Client: The target is the Thoeris protein ThsB TIR-like domain-containing protein from Actinomycetes, possibly a single domain of it: MANKTVFIAFAKEDERTRDLFVGQRKLGNTPYDWTDMSVKNPYDTEWKERVRTRIRRSDGVIALISSSTPNAAGQLWEIKCAREEDKPLLGIWIEDGYRTKPVQMGTAPCKTWTWQNVGDFIDGL

The starting nanobody is: EVQLVESGGGLVQPGGSLTLSCAASGSTSNIVVTAWYRQAPGKKRELVAGITANGNTFYMDSVKGRFTISRDNAKNSVYLQMNSLRAEDTAVYYCAALAQDPDDPYILHLYWGQGTLVTVSS

Predicted starting complex, target first:
Amino acid sequence: MANKTVFIAFAKEDERTRDLFVGQRKLGNTPYDWTDMSVKNPYDTEWKERVRTRIRRSDGVIALISSSTPNAAGQLWEIKCAREEDKPLLGIWIEDGYRTKPVQMGTAPCKTWTWQNVGDFIDGL
Amino acid sequence: EVQLVESGGGLVQPGGSLTLSCAASGSTSNIVVTAWYRQAPGKKRELVAGITANGNTFYMDSVKGRFTISRDNAKNSVYLQMNSLRAEDTAVYYCAALAQDPDDPYILHLYWGQGTLVTVSS
Repeated sequence: MANKTVFIAFAKEDERTRDLFVGQRKLGNTPYDWTDMSVKNPYDTEWKERVRTRIRRSDGVIALISSSTPNAAGQLWEIKCAREEDKPLLGIWIEDGYRTKPVQMGTAPCKTWTWQNVGDFIDGL
Repeated sequence: EVQLVESGGGLVQPGGSLTLSCAASGSTSNIVVTAWYRQAPGKKRELVAGITANGNTFYMDSVKGRFTISRDNAKNSVYLQMNSLRAEDTAVYYCAALAQDPDDPYILHLYWGQGTLVTVSS
């Protein structure tokens, strides 16, 4: 049974919800390079190259979808990149009452936020 | 990197109990969810139970009330207490851990143990 790696695509406005999704690991002083990661700029070639490298090395991509997503150009570019790289892609609805699938998702499914849905996706990669 | 080692499987009669253990080593502080999966011969692997880093637990419906997941942070171990075992619980049980990458918080890694066999038979 092979280990798997997943990239998480989310809107900047959903950073706290992403932290809850991944189990609240972002508190304290063991920072990743937050400046580079928290600043999403789809007009910056260097940022895009770093994101594409991460997505290429990943087995799949999970996009956390909320009402912020339509205006989150960085997240939308991450989703577009996942499709360009032909990566398995799953959307997770993270906001109650919001179920609008971004056009960038194409045919990729969106499902409710459960550990079963996340686990089934990662297990199938 | 995280390594997982399961133990505690064996042969047990219906109605019996077993405790499975999953010992984690390596970069264990980055684990966000530890879960048990099981796979019976010819069947799809299914999530049984899990526990998040903040202590929330979840169970599949068929085991709720019979199985209990717990964690001992001092031993970096997760346990599955299985009570009132049934023939349908016969499977290889796998420990899985979802861990945040230590250098990239947007990357998650899923690690698997080797599995431990549980046989429920008269």

Consultant: Every structure and binding effect discussed here is a computed prediction, not a measurement.

Client: Numbering sequentially along each chain, what does Y111A in the binder's CDR3 do?

Consultant: Predicted binding is essentially unchanged. The tyrosine rests against target N3, which alanine only grazes, and binder D104 loses contact with target M37. The ring appears dispensable. The starting design remains the template, the best design so far on which each mutant is built.

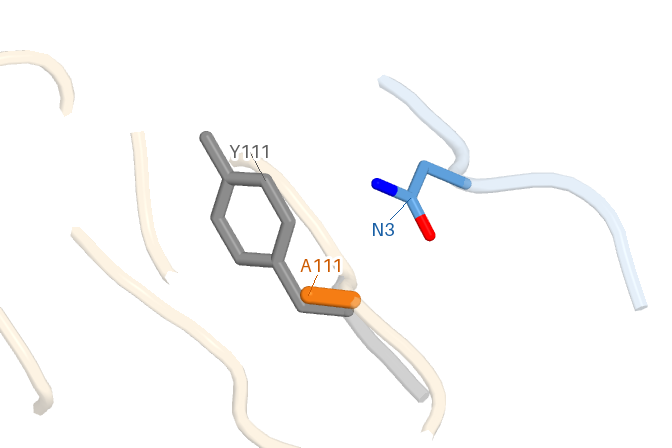
Y111A beside target N3, with the old side chain gray, the new one orange and the target's residues blue. Each close-up shows one of several predicted models, with close polar atoms joined by dashes; the description keeps to bonds found in a majority of the models.

Client: How about I31D in CDR1 with L108H in CDR3?

Consultant: Predicted binding is far weaker. In the template, I31 has no steady contact, while L108 pairs its backbone with target V6 and nestles against target I8 and V22. The mutant cannot be placed reliably. Polar histidine probably suits that greasy patch poorly, though I31D may contribute. Neither replacement is kept.

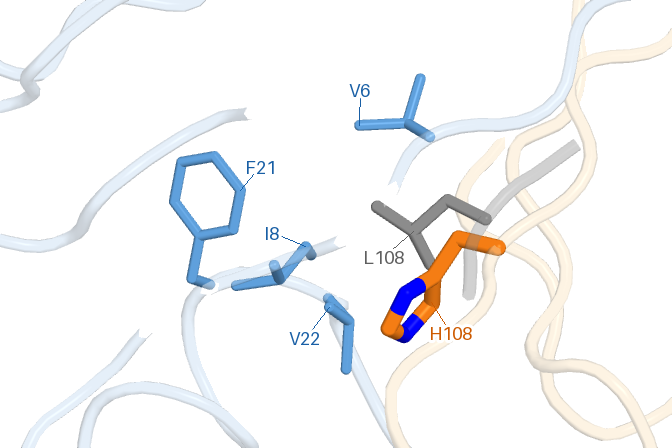
L108H with target V6, I8, F21 and V22.

Client: And Y106M with H109Q, both in CDR3?

Consultant: That mutant ranks worse and is dropped. Methionine preserves the contacts with target F7, I8 and F10, but loses tyrosine's packing and hydrogen bond with target M37. Glutamine still touches target T5 without histidine's hydrogen bond. Binder P105 also lets go of target R18 and Y32, so several losses could add up.

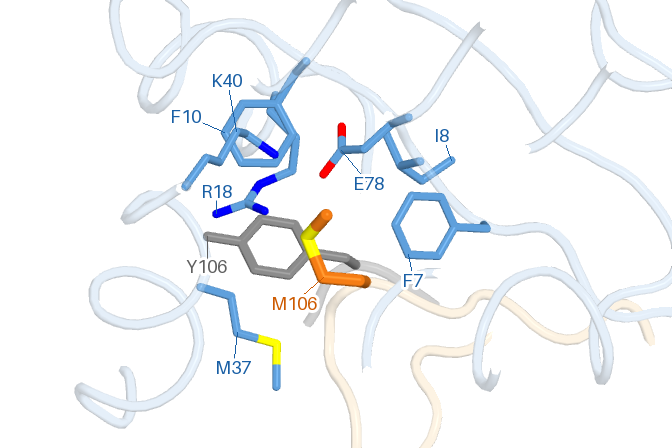
Y106M among target F7, I8, F10 and M37.

Client: What happens with N30W in CDR1 and Y106K in CDR3?

Consultant: There is a predicted gain, and this mutant becomes the template. Lysine retains the contacts with target F7, I8 and F10, and trades target M37 for a salt bridge to E78. Its hydrocarbon stem can lie along the aromatic rings while its charged tip reaches the acid. That is a plausible cause, but W30, which brushes target L27 where asparagine has no steady partner, may share the credit.

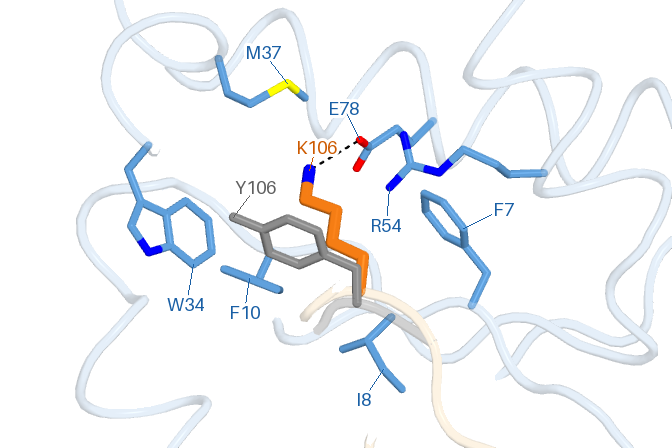
Y106K with target F7, I8, F10, M37 and E78.

Client: What about N54R in CDR2 with I107W in CDR3?

Consultant: Predicted binding is reduced, so the template stands. Arginine settles against target G23, which asparagine hardly reaches. Tryptophan keeps isoleucine's contacts with target T5 and F7, adds target R54 and R57, and hydrogen-bonds to S58. These added contacts do not explain the loss.

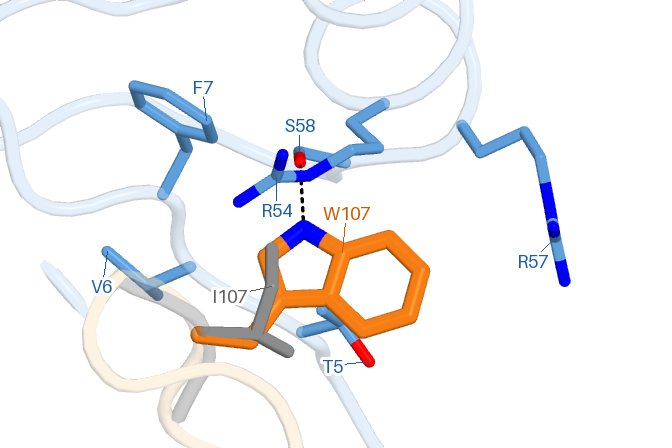
I107W with target T5, F7, R54, R57 and S58.

Client: Suppose the binder takes W30G and K106Y?

Consultant: It is less likely to bind, by the model. Glycine gives up the faint touch on target L27. Tyrosine hydrogen-bonds to target K40 and the M37 backbone, but cannot form the salt bridge to E78. This fits a preference for positive charge at binder position 106, although position 30 changes too. W30 and K106 stay.

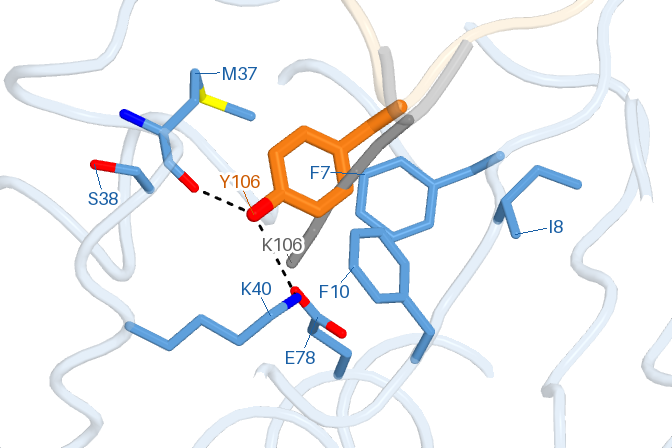
K106Y with target F7, F10, M37, K40 and E78.

Client: How do K106T and H109Q fare together in CDR3?

Consultant: They bring a large predicted loss and are discarded. In the template, K106 bridges to target E78 and H109 hydrogen-bonds to target T5. The mutant has no trustworthy bound arrangement. Threonine is short and uncharged, so it may remove an anchor while glutamine disturbs a neighboring one.

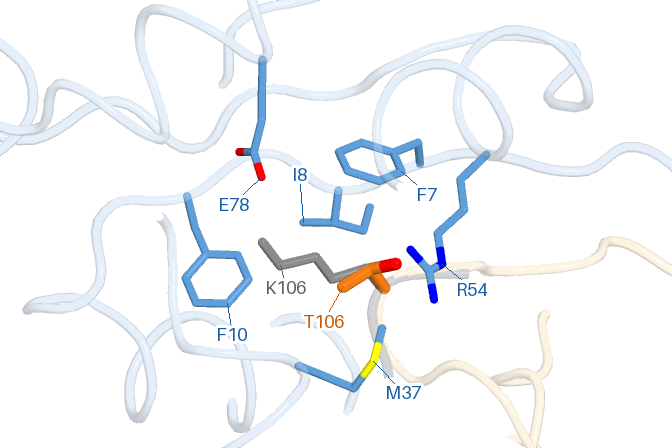
K106T with target F7, I8, F10 and E78.

Client: And A53Q in CDR2 with D103L in CDR3?

Consultant: The mutant ranks about the same. Alanine only skims target G23 and R25, whereas glutamine hydrogen-bonds to both backbones and touches Q24. Leucine loses aspartate's marginal contact with target Y32. The new bonds may merely replace bonds to water, and the template does not change.

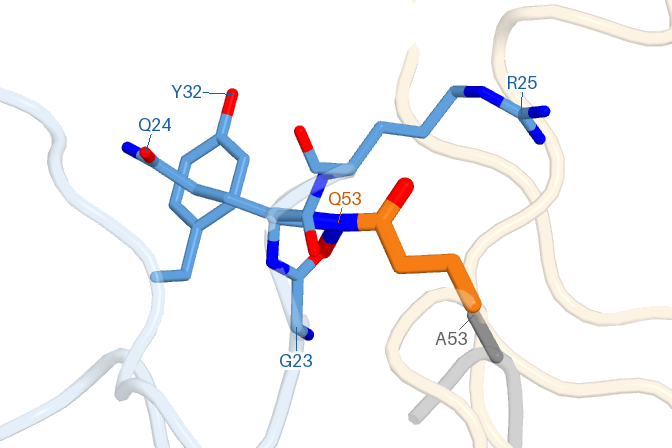
A53Q with target G23, Q24, R25 and Y32.

Client: What does L110K in CDR3 do alone?

Consultant: Predicted binding is stronger. Like leucine, lysine pairs its backbone with target K4 and leans on target I122. It loses the packing against K4 but forms a salt bridge to D123 on a target helix, while binder R45 gives up its own bridge there. Position 110 may be the better place from which to meet that acid. K110 joins the template.

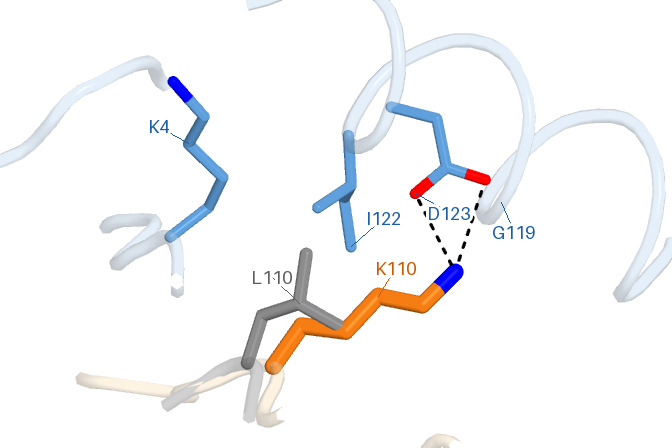
L110K with target K4, G119, I122 and D123.

Client: What follows from W30N with K106L in the binder?

Consultant: Predicted binding is weaker, and neither is adopted. Asparagine loses tryptophan's glancing contacts with target Q24 and P31. Leucine maintains those with target F7, I8 and F10 but lacks the bridge to E78. Hydrophobic contact alone seems to offer less than lysine does, though the two replacements cannot be separated.

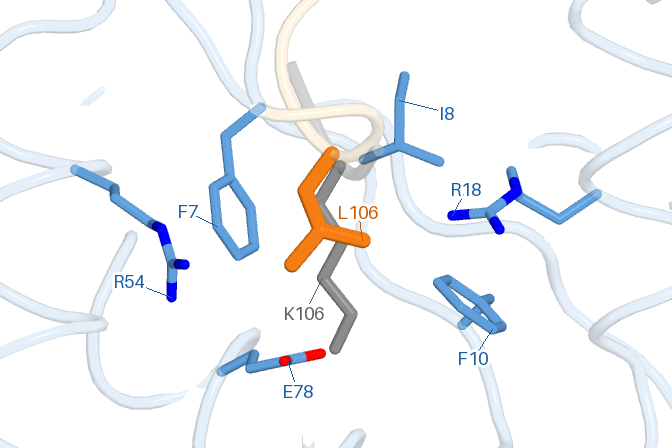
K106L with target F7, I8, F10 and E78.

Client: How about L98G and I107L in CDR3?

Consultant: That mutant ranks far worse. Template L98 touches target W115 and I107 lies against target F7, but the mutant's placement is uncertain. Glycine removes a hydrophobic side chain and may loosen the loop, while leucine lacks the beta branching that favors an extended strand. Either could matter, and both are left behind.

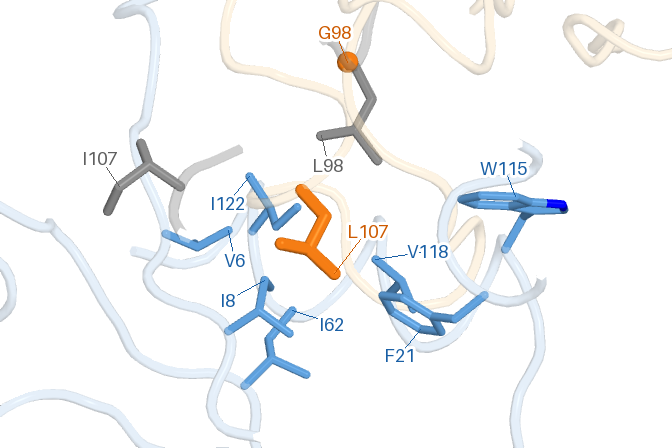
I107L and L98G, with the mutant laid onto the earlier design's pose, near target V6, I8, W115 and I122.

Client: And P102A with D104L, in the same loop?

Consultant: Predicted binding holds about level, so the template stays. Neither proline nor alanine at 102 steadily touches the target. Leucine exchanges aspartate's salt bridge with target R54 for simple packing against it, which suggests that this bridge is not essential.

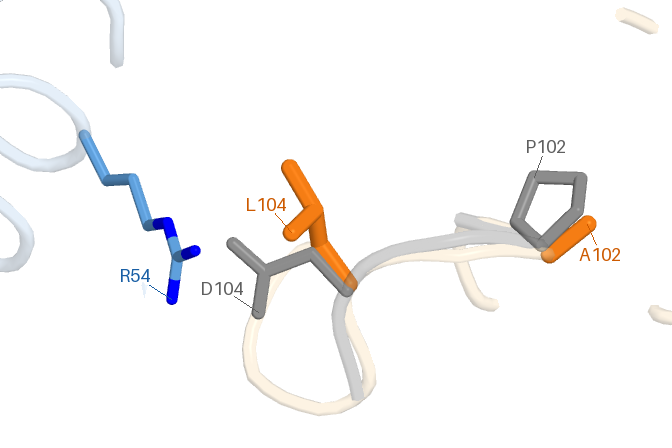
D104L and P102A with target R54.

Client: What about N54V in CDR2 with L108R in CDR3?

Consultant: By the model, this mutant is much less likely to bind. Template N54 scarcely meets target G23, whereas L108 sits against target I8 and V22. No dependable complex emerges for the mutant. Pushing a charge into that nonpolar patch is the likelier problem, echoing the mutant with L108H, but neither mutant isolates position 108. The template is retained.

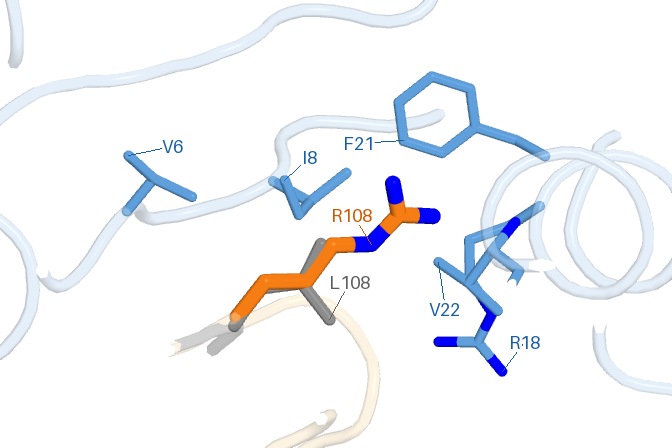
L108R, with the mutant laid onto the earlier design's pose, among target V6, I8, F21 and V22.

Client: What does the binder's N54L do by itself?

Consultant: It leaves predicted binding about where it is. Leucine makes fuller contact with target G23 and reaches Q24, yet extra packing on this target loop seems to count for little. N54 is kept.

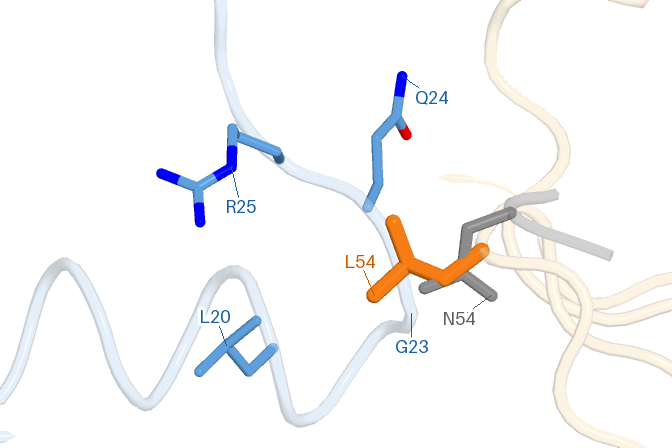
N54L with target L20, G23, Q24 and R25.

Client: And V33K in CDR1 with L98F in CDR3?

Consultant: Predicted binding is sharply reduced, so both are set aside. V33 and L98 each contact target W115 in the template, and the mutant finds no convincing position. A new charge, a bulkier ring or both may spoil the hydrophobic fit around that tryptophan.

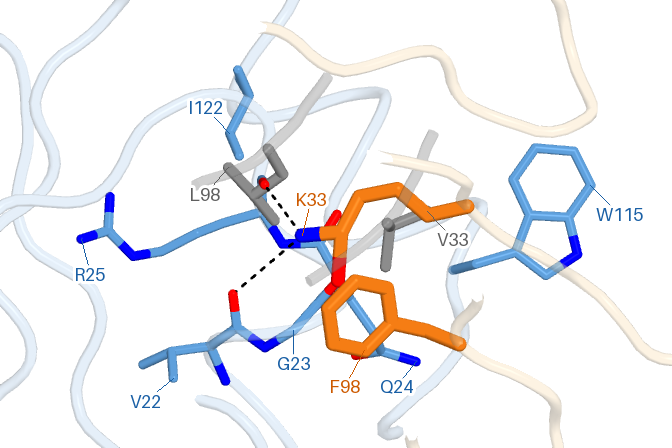
V33K and L98F with target V22, W115 and I122.

Client: How does V32I in CDR1 fare with P105Y in CDR3?

Consultant: Predicted binding is improved, and both enter the template. Isoleucine stays against target V22 and loses valine's contact with Q24. Tyrosine preserves proline's contact with target W34 and its backbone hydrogen bond to target R18, while adding packing against F10 and R18. A broad ring plausibly suits those aromatic and arginine surfaces, though V32I may also help.

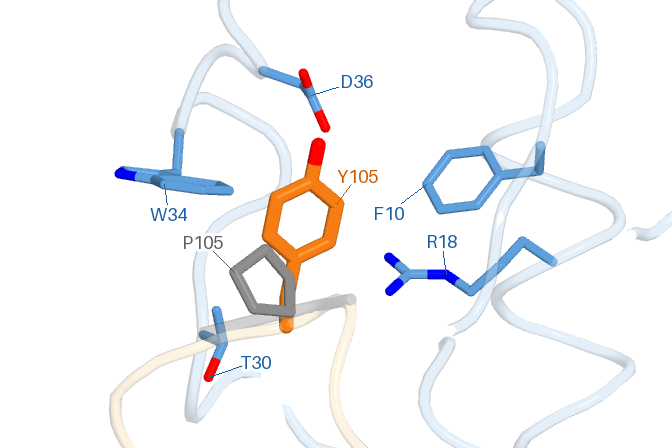
P105Y with target F10, R18 and W34.

Client: What about H109N alone, in CDR3?

Consultant: The predicted loss is large, so H109 stays. Histidine both touches and hydrogen-bonds to target T5, and with asparagine the binder has no reliable placement. This points to a need for histidine's particular reach and shape, beyond polarity. Both mutants containing H109Q agree with that reading.

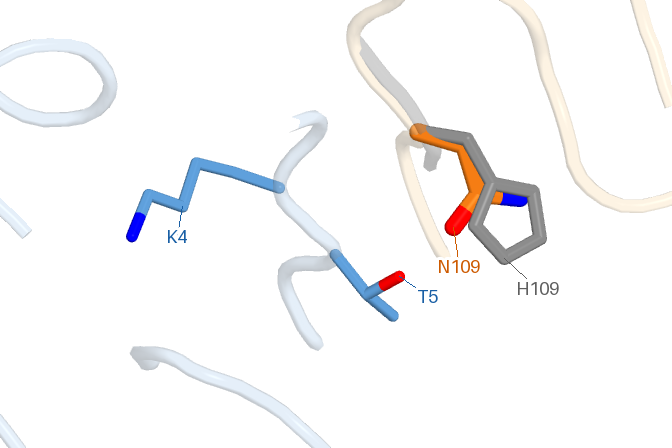
H109N, with the mutant laid onto the earlier design's pose, beside target K4 and T5.

Client: And Y105G with K106G in CDR3?

Consultant: Predicted binding is much weaker, and the pair is rejected. The template's contacts from these positions to target F7, I8, F10, R18, W34 and E78 disappear. The binder sits differently, with the glycines only brushing residues around target D36 and S38. Lost side chains and a more flexible backbone could both contribute.

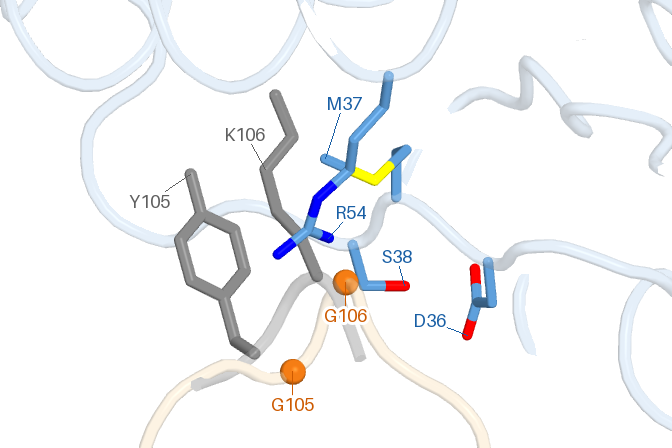
K106G and Y105G, with the old binder laid onto the new pose, near target D36, M37, S38 and R54.

Client: Which design is best overall?

Consultant: The one carrying N30W, V32I, P105Y, Y106K and L110K. It ranks far better than the start, and its interface is predicted with confidence: EVQLVESGGGLVQPGGSLTLSCAASGSTSWIIVTAWYRQAPGKKRELVAGITANGNTFYMDSVKGRFTISRDNAKNSVYLQMNSLRAEDTAVYYCAALAQDPDDYKILHKYWGQGTLVTVSS

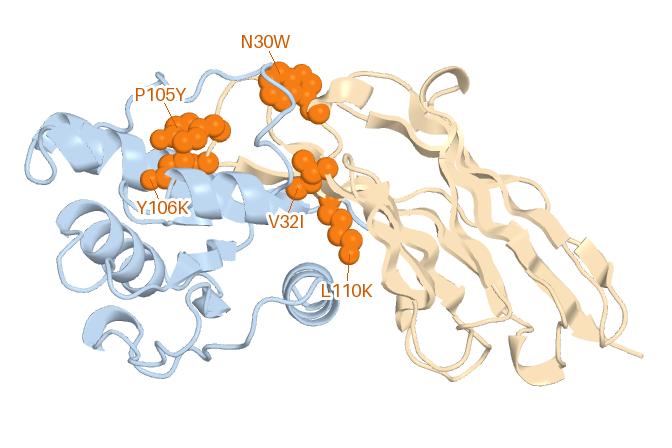
The whole final complex, with the target pale blue, the binder pale orange and side chains that differ from the start as orange spheres.

Client: So what does this target want from a binder?

Consultant: The predictions favor a CDR3 that runs alongside a target strand, with binder positions 106, 108 and 110 pairing their backbones with target I8, V6 and K4. At either end they favor lysine, which combines packing with a salt bridge: K106 to target E78 and K110 to target D123. Only the predicted gain from K110 is isolated.

Between those ends, the favored residues are isoleucine at 107 against target F7, leucine at 108 against target I8 and V22, and histidine at 109 against target T5. Tyrosine at 105 appears to suit target F10, R18 and W34, and hydrophobic side chains at binder positions 33 and 98 look worth preserving near target W115.

The predictions argue against replacing H109. Less certainly, since the replacements come in pairs, they disfavor polar or charged residues at 108, charge at 33, tryptophan or leucine at 107, phenylalanine at 98, and glycine at 98, 105 or 106. Binder positions 53, 102 to 104 and 111 tolerate the replacements tried, as 54 does leucine, but extra contacts around target G23 bring no predicted gain.